The target is a bacterial SnoaL-like domain-containing protein.

Target sequence: MTTTTDALSVLKGMYAAEAEYFAAGGPGKASFASLAPFFSPDVVLHQADGLPYGGIWRGHEGMERFFVAMSGTWDVFDMLDQSFLSETDPLVILTHVHVRARATGRELDFPILQTITVADGRITEVRPFYWDTAAIAAACTNYHSADDRLPRS

Starting minibinder sequence: GQKYKVMIFLGLHAKSYVVDEDELKELHEAAAELESGKSAAVASARKKVKKLVAKKGDASRYSESDYDDIFIFFEFPVPQ

Backbone model:
């Protein structure tokens, strides 16, 4: 029974490749090729609908488009720390990130809690959950908000 | 000087660190030692990684067993 070690190794590799993807500068400068080996051809990502890169992304082609969309949103995407809360499939990972939105220059930190399924040494399903998708989406918006609708402090 | 971002996996944890050129060189040496798999080299690599972690203020963050599973991910130049 080596499934736990294999799955953790796959995730550690994928997160390292993801960090490299963002550091390379995103669309037009980074390649999905270094990420592709970590994903099943049948992978499904269930990304939170409220995000600029939300929705369901399928297969290698879908994941490639997802990484383009996400790296088009953030010019800084730093994984500050991660805790692997489950050692067996499905894995549960708490990640804290620092980001800077390309459109606005706004920066924020937020947690991402996700479940990840690994089969045959490859990721088959990803489900990230966010504390406050509205705050994340607002950071990416480059127009005047309707502040008169906000609670008074 | 130039700074670099590295990600260090220790057991069930991963964390990014900002390092200078000297620290980066030492981490490259540790990574090569880990890849060799020789017990003396692995022990040397553990010392290097522990030293860096302590220098960054994180010595109490990890147990001894966390250093049984070390992975050091490639340098990232920090934008100016």

Every verdict on binding here is computed from predicted structures, and nothing is measured.

Mutant 1. What happens when the starting binder receives K15N, in its second strand?

Result: The substitution is predicted to be harmful, so the start remains the running best. Binder K15 rests against target D81, whereas the mutant cannot be placed reliably on the target. A long, positive side chain may suit that acidic neighbor better than a short, neutral one.

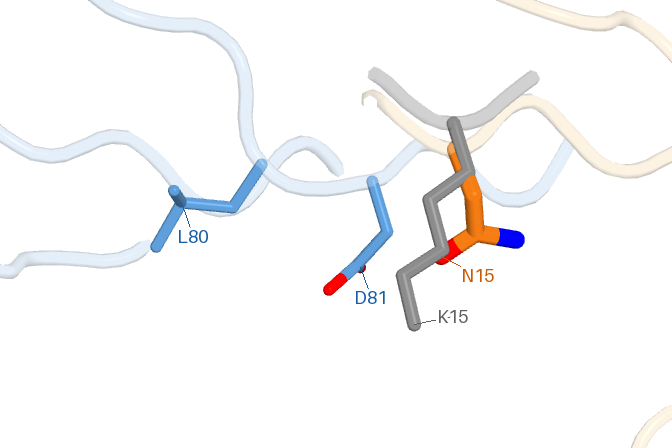
K15N near target L80 and D81, with the old side chain in gray, the new one in orange and target residues in blue. Each close-up shows one of several predicted models, with close polar atoms joined by dashes; a bond that most other predictions lack is treated as absent in the text.

Mutant 2. How does the start fare with A14H and K15F, adjacent in its second strand?

Result: The pair is computed to be unfavorable and is dropped. Beforehand, binder A14 shares a backbone hydrogen bond with target Q82, and binder K15 touches target D81. The mutant has no dependable bound arrangement, and neither substitution can be blamed alone.

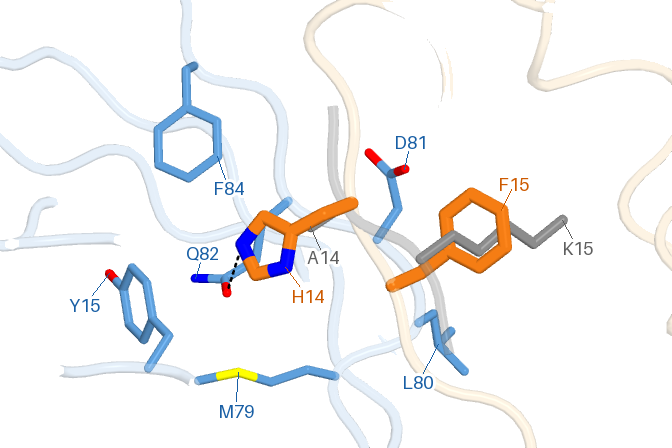
A14H and K15F with target Y15, M79, L80, D81, Q82 and F84.

Mutant 3. What does S16L, in the same binder strand, do?

Result: It is predicted to be very helpful, and this mutant becomes the running best. Serine offers a backbone hydrogen bond to target L80. Leucine keeps that bond and also lies against target D78 and L80, probably reinforcing the paired strands by burying nonpolar surface.

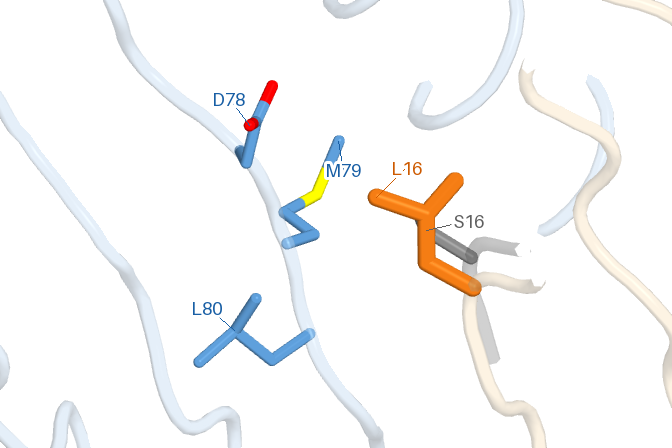
S16L beside target D78, M79 and L80.

Mutant 4. With leucine now at binder position 16, what is the effect of L16A?

Result: Alanine is computed to be unfavorable, so leucine stays. The backbone bond to target L80 survives, but the side-chain contacts with target D78 and L80 vanish. Elsewhere, binder A14 loses its packing against target Q82, and binder F73 trades target E20 for Y15. A methyl group seems too small to do leucine's job.

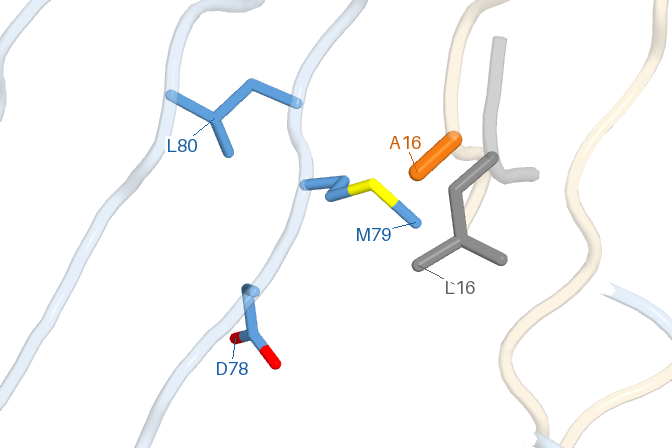
L16A beside target D78, M79 and L80.

Mutant 5. How does R61K, in a binder loop, compare with the running best?

Result: The exchange is predicted to be harmless but brings no gain, and it is not kept. Arginine only grazes target D81, and lysine makes no lasting contact, so little appears to be at stake.

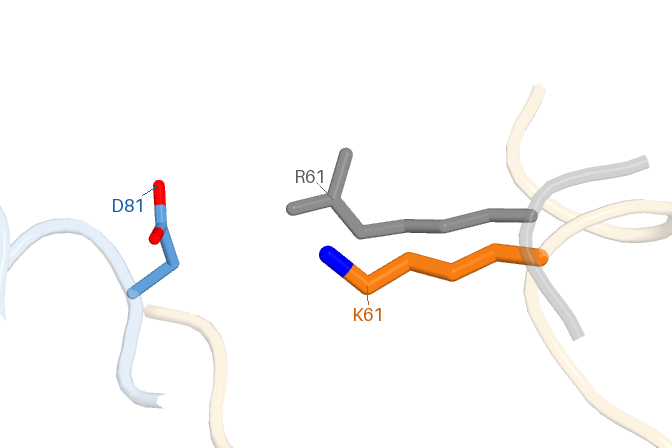
R61K and target D81.

Mutant 6. What follows from combining M7R in the binder's first strand with F76G in its third?

Result: Together they are predicted to be helpful, and both join S16L in the running best. Arginine contacts target M79, as methionine does, while glycine gives up the phenylalanine's contacts with target E20 and A23. These contacts do not explain the gain, and the credit cannot be divided.

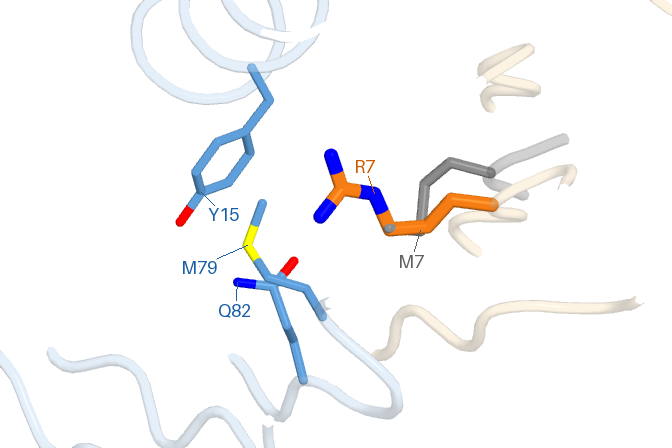
M7R among target Y15, M79 and Q82.

Mutant 7. How do the binder loop substitutions L12K and G57P fare together?

Result: This combination is computed to be unfavorable, leaving the running best unchanged. At binder position 12, lysine retains the backbone bond to target F84 and the contact with target E87, but loses leucine's packing against F84. Binder position 57 has no stable target contact either way. A new hydrogen bond from binder H13 to target S83 and a salt bridge from binder K15 to target D81 apparently fail to compensate.

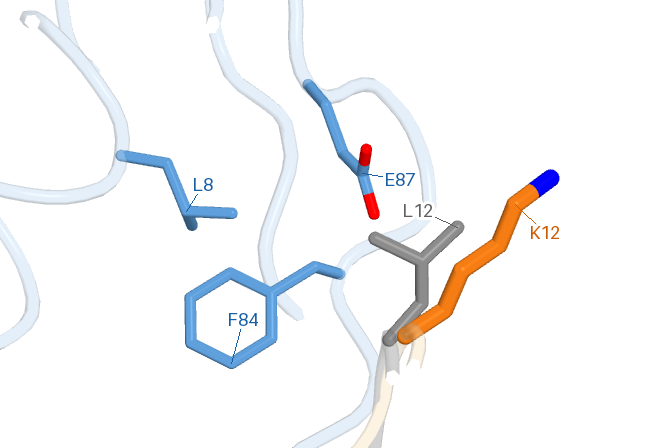
L12K near target L8, F84 and E87.

Mutant 8. What happens when R7E reverses a charge in the binder's first strand?

Result: The reversal is predicted to be harmful, and arginine is retained. Binder R7 lies against target M79, whereas glutamate only brushes target M79 and Q82. Its shorter chain may cover the methionine less well, and its charge may be unwelcome beside a target strand carrying D78 and D81.

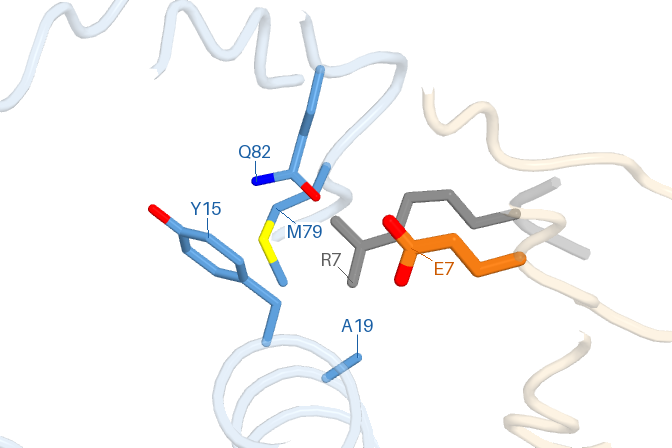
R7E with target Y15, A19, M79 and Q82.

Mutant 9. What does the binder loop substitution L12K do by itself?

Result: Alone, it is also computed to be unfavorable, so leucine remains. Again the backbone bond to target F84 and the contact with target E87 persist while packing against F84 disappears. The aromatic ring likely prefers a nonpolar partner, and G57P is not needed to account for the earlier setback.

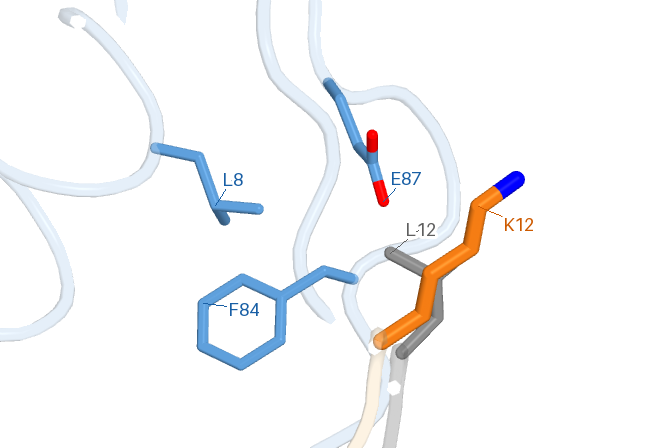
L12K with target L8, F84 and E87.

Mutant 10. How does the binder's second strand respond to L16T?

Result: Threonine is predicted to be harmful and is set aside. It keeps the backbone bond to target L80 and adds a hydrogen bond to the backbone of target M79, but forfeits leucine's packing against target D78 and L80. Taken with serine and alanine, this suggests that nonpolar reach matters more here than an added polar bond.

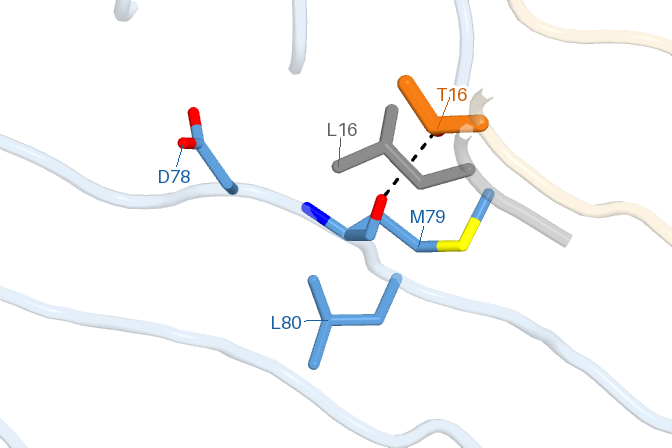
L16T beside target D78, M79 and L80.

Mutant 11. What comes of adding a hydroxyl through F9Y, in the binder's first strand?

Result: The addition is computed to be unfavorable, and phenylalanine stays. Binder F9 nestles among target K12, Y15 and F84, while tyrosine keeps only K12 and F84. The hydroxyl may fit poorly where the target's helix meets its strand, shifting the ring.

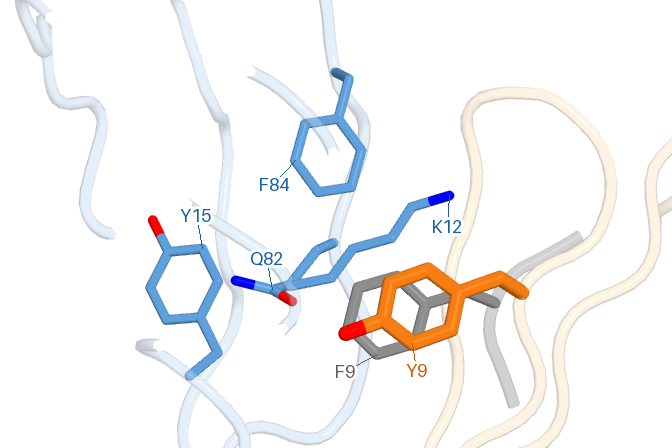
F9Y among target K12, Y15, Q82 and F84.

Mutant 12. What is the effect of R61H in the binder loop?

Result: It is computed to be neutral, and the running best stands. In that design's model, binder R61 forms a salt bridge with target D81, while histidine has no persistent contact. Losing the bridge costs nothing evident, perhaps because it is a loose one.

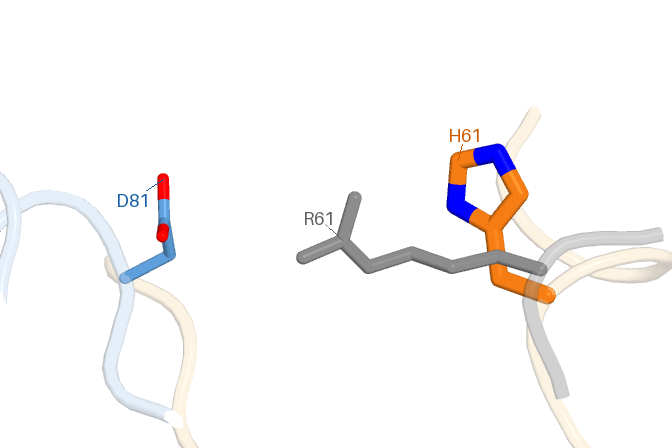
R61H and target D81.

Mutant 13. How does D69P, also in a binder loop, turn out?

Result: Proline is predicted to be harmful and is not adopted. The salt bridge from binder D69 to target K12 is lost, although binder H13 gains a hydrogen bond and packing with target S83. This charge pair may matter more than the one at binder position 61, though proline could also strain the loop.

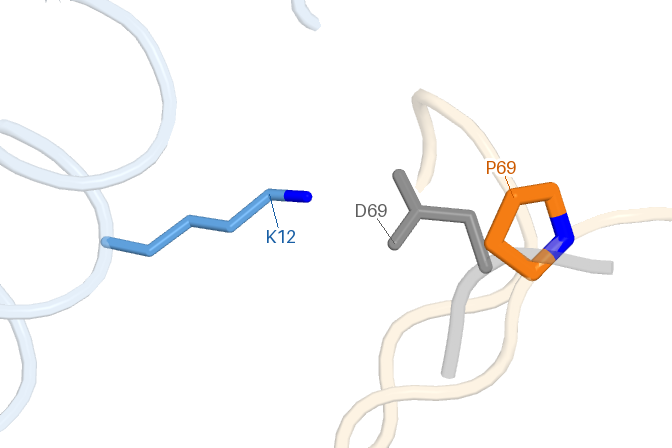
D69P and target K12.

Mutant 14. What happens with K5N in the binder's first strand and A14H in its second?

Result: The pair is computed to be strongly unfavorable and is discarded. In the running best, binder K5 forms a salt bridge with target D78, and binder A14 sits against target Q82, bonded backbone to backbone. No trustworthy placement emerges for the mutant. Lost charge pairing, crowding by histidine or both could be responsible.

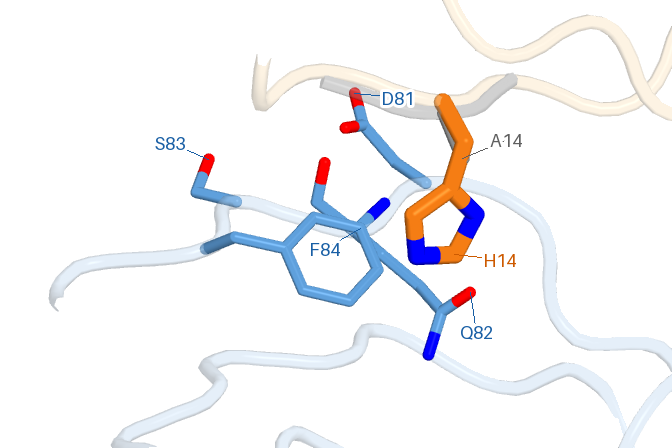
A14H, with the mutant laid onto the earlier design's pose, beside target D81, Q82, S83 and F84.

Mutant 15. What does K5R do in the binder's first strand?

Result: Arginine is predicted to be harmless, with no advantage, so lysine is carried forward. Both form a salt bridge with target D78, which suggests that either positive side chain serves.

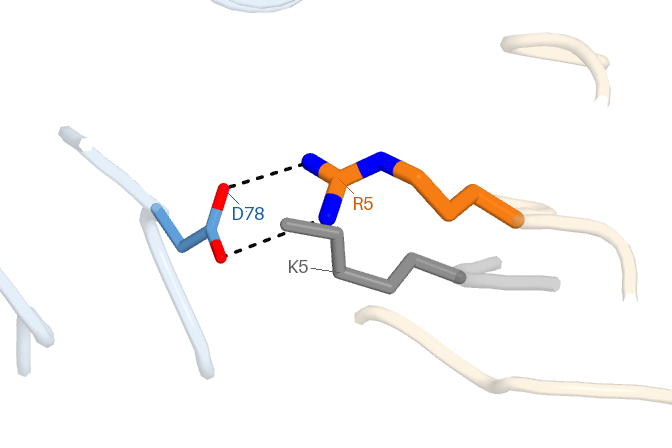
K5R and target D78.

Mutant 16. How does A14Q, in the binder's second strand, compare?

Result: This substitution is predicted to be very harmful, and alanine stays. Glutamine preserves alanine's backbone bond and packing with target Q82 and adds another hydrogen bond to it. Binder H13 also gains a hydrogen bond to target S83, but binder F9 loses contact with target F84. Extra bulk plausibly disturbs neighboring nonpolar packing, a reading consistent with both mutants containing A14H.

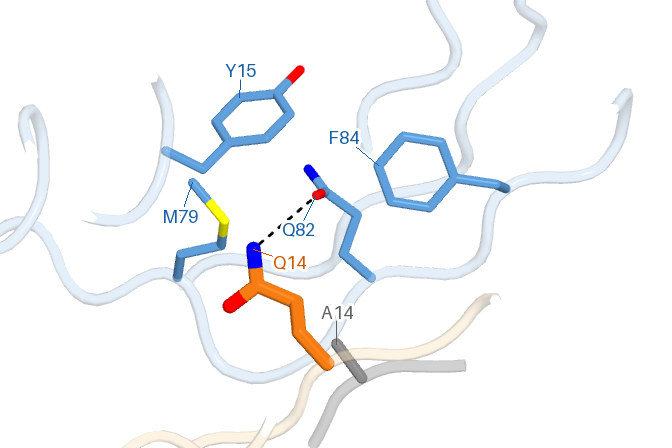
A14Q among target Y15, M79, Q82 and F84.

Mutant 17. What follows from F73I, in the binder's third strand?

Result: Isoleucine is computed to be strongly favorable and enters the running best. Where phenylalanine touches target A16, isoleucine reaches both Y15 and A16 of the target, and binder F71 now meets target A16 too. The smaller, branched side chain suits a strand and may let the sheet settle more snugly against the target's helix.

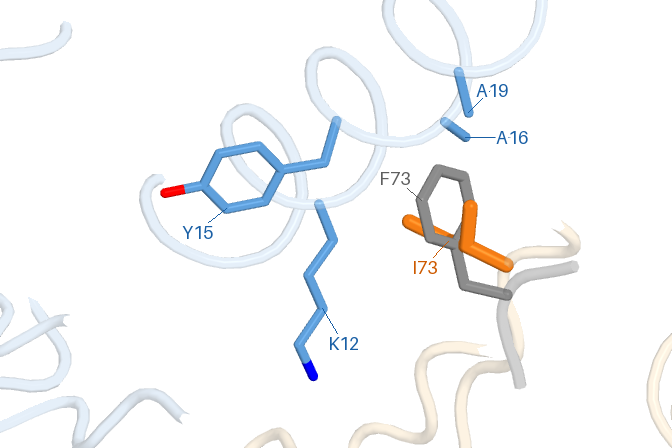
F73I near target K12, Y15, A16 and A19.

Mutant 18. How do R7F and L16T, in the binder's first and second strands, fare together?

Result: They are predicted to be harmful, and neither is kept. At binder position 7, contacts shift from target Y15 and M79 to M79 and Q82. Threonine again exchanges packing against target D78 and L80 for a hydrogen bond to the M79 backbone. Binder R61 gains a salt bridge with target D81, and binder E75 no longer sits near the like-charged target D78, apparently without making up the difference. Since L16T alone is predicted to be harmful, the effect of R7F is unresolved.

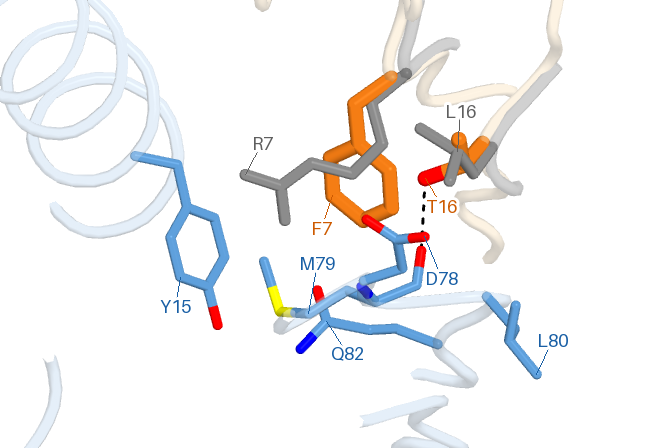
R7F and L16T with target Y15, D78, M79, L80 and Q82.

The overall best is mutant 17, which carries M7R, S16L, F73I and F76G. It is computed to be far more favorable than the start, and its interface is predicted with confidence.

Final binder sequence: GQKYKVRIFLGLHAKLYVVDEDELKELHEAAAELESGKSAAVASARKKVKKLVAKKGDASRYSESDYDDIFIIFEGPVPQ

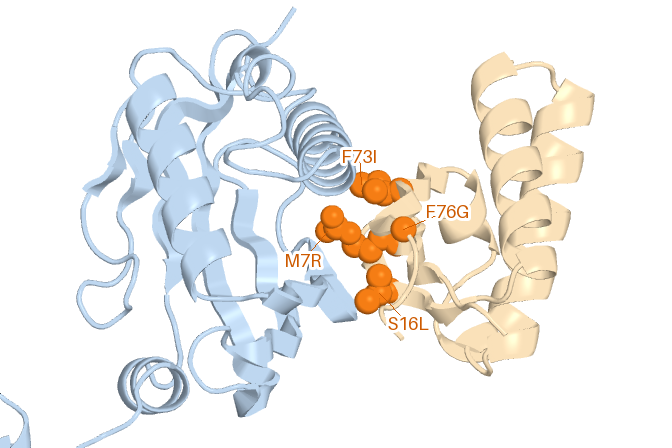
The whole final complex, with the target in pale blue, the binder in pale orange and side chains that differ from the start as orange spheres.

The predictions favor a binder that pairs its backbone with the target's strand, joining binder positions 12, 14 and 16 to target F84, Q82 and L80, respectively. Along that stretch they prefer leucine at 12 and 16, a small alanine at 14, and lysine at 15 beside target D81. Against the target's helix, around K12, Y15 and A16, they favor a nonpolar patch of binder F9, F71 and I73, with isoleucine well ahead of phenylalanine at 73.

Around this core, the models favor lysine or arginine at binder position 5 for target D78, and aspartate at binder position 69 for target K12. Arginine at binder position 7 covers target Y15 and M79, while binder position 61 tolerates both replacements tried. The predictions argue against bulk at binder position 14, small or polar residues at 16, lysine at 12, asparagine at 15, glutamate at 7, tyrosine at 9 and proline at 69. They repeatedly disfavor gaining a hydrogen bond at the price of nonpolar packing.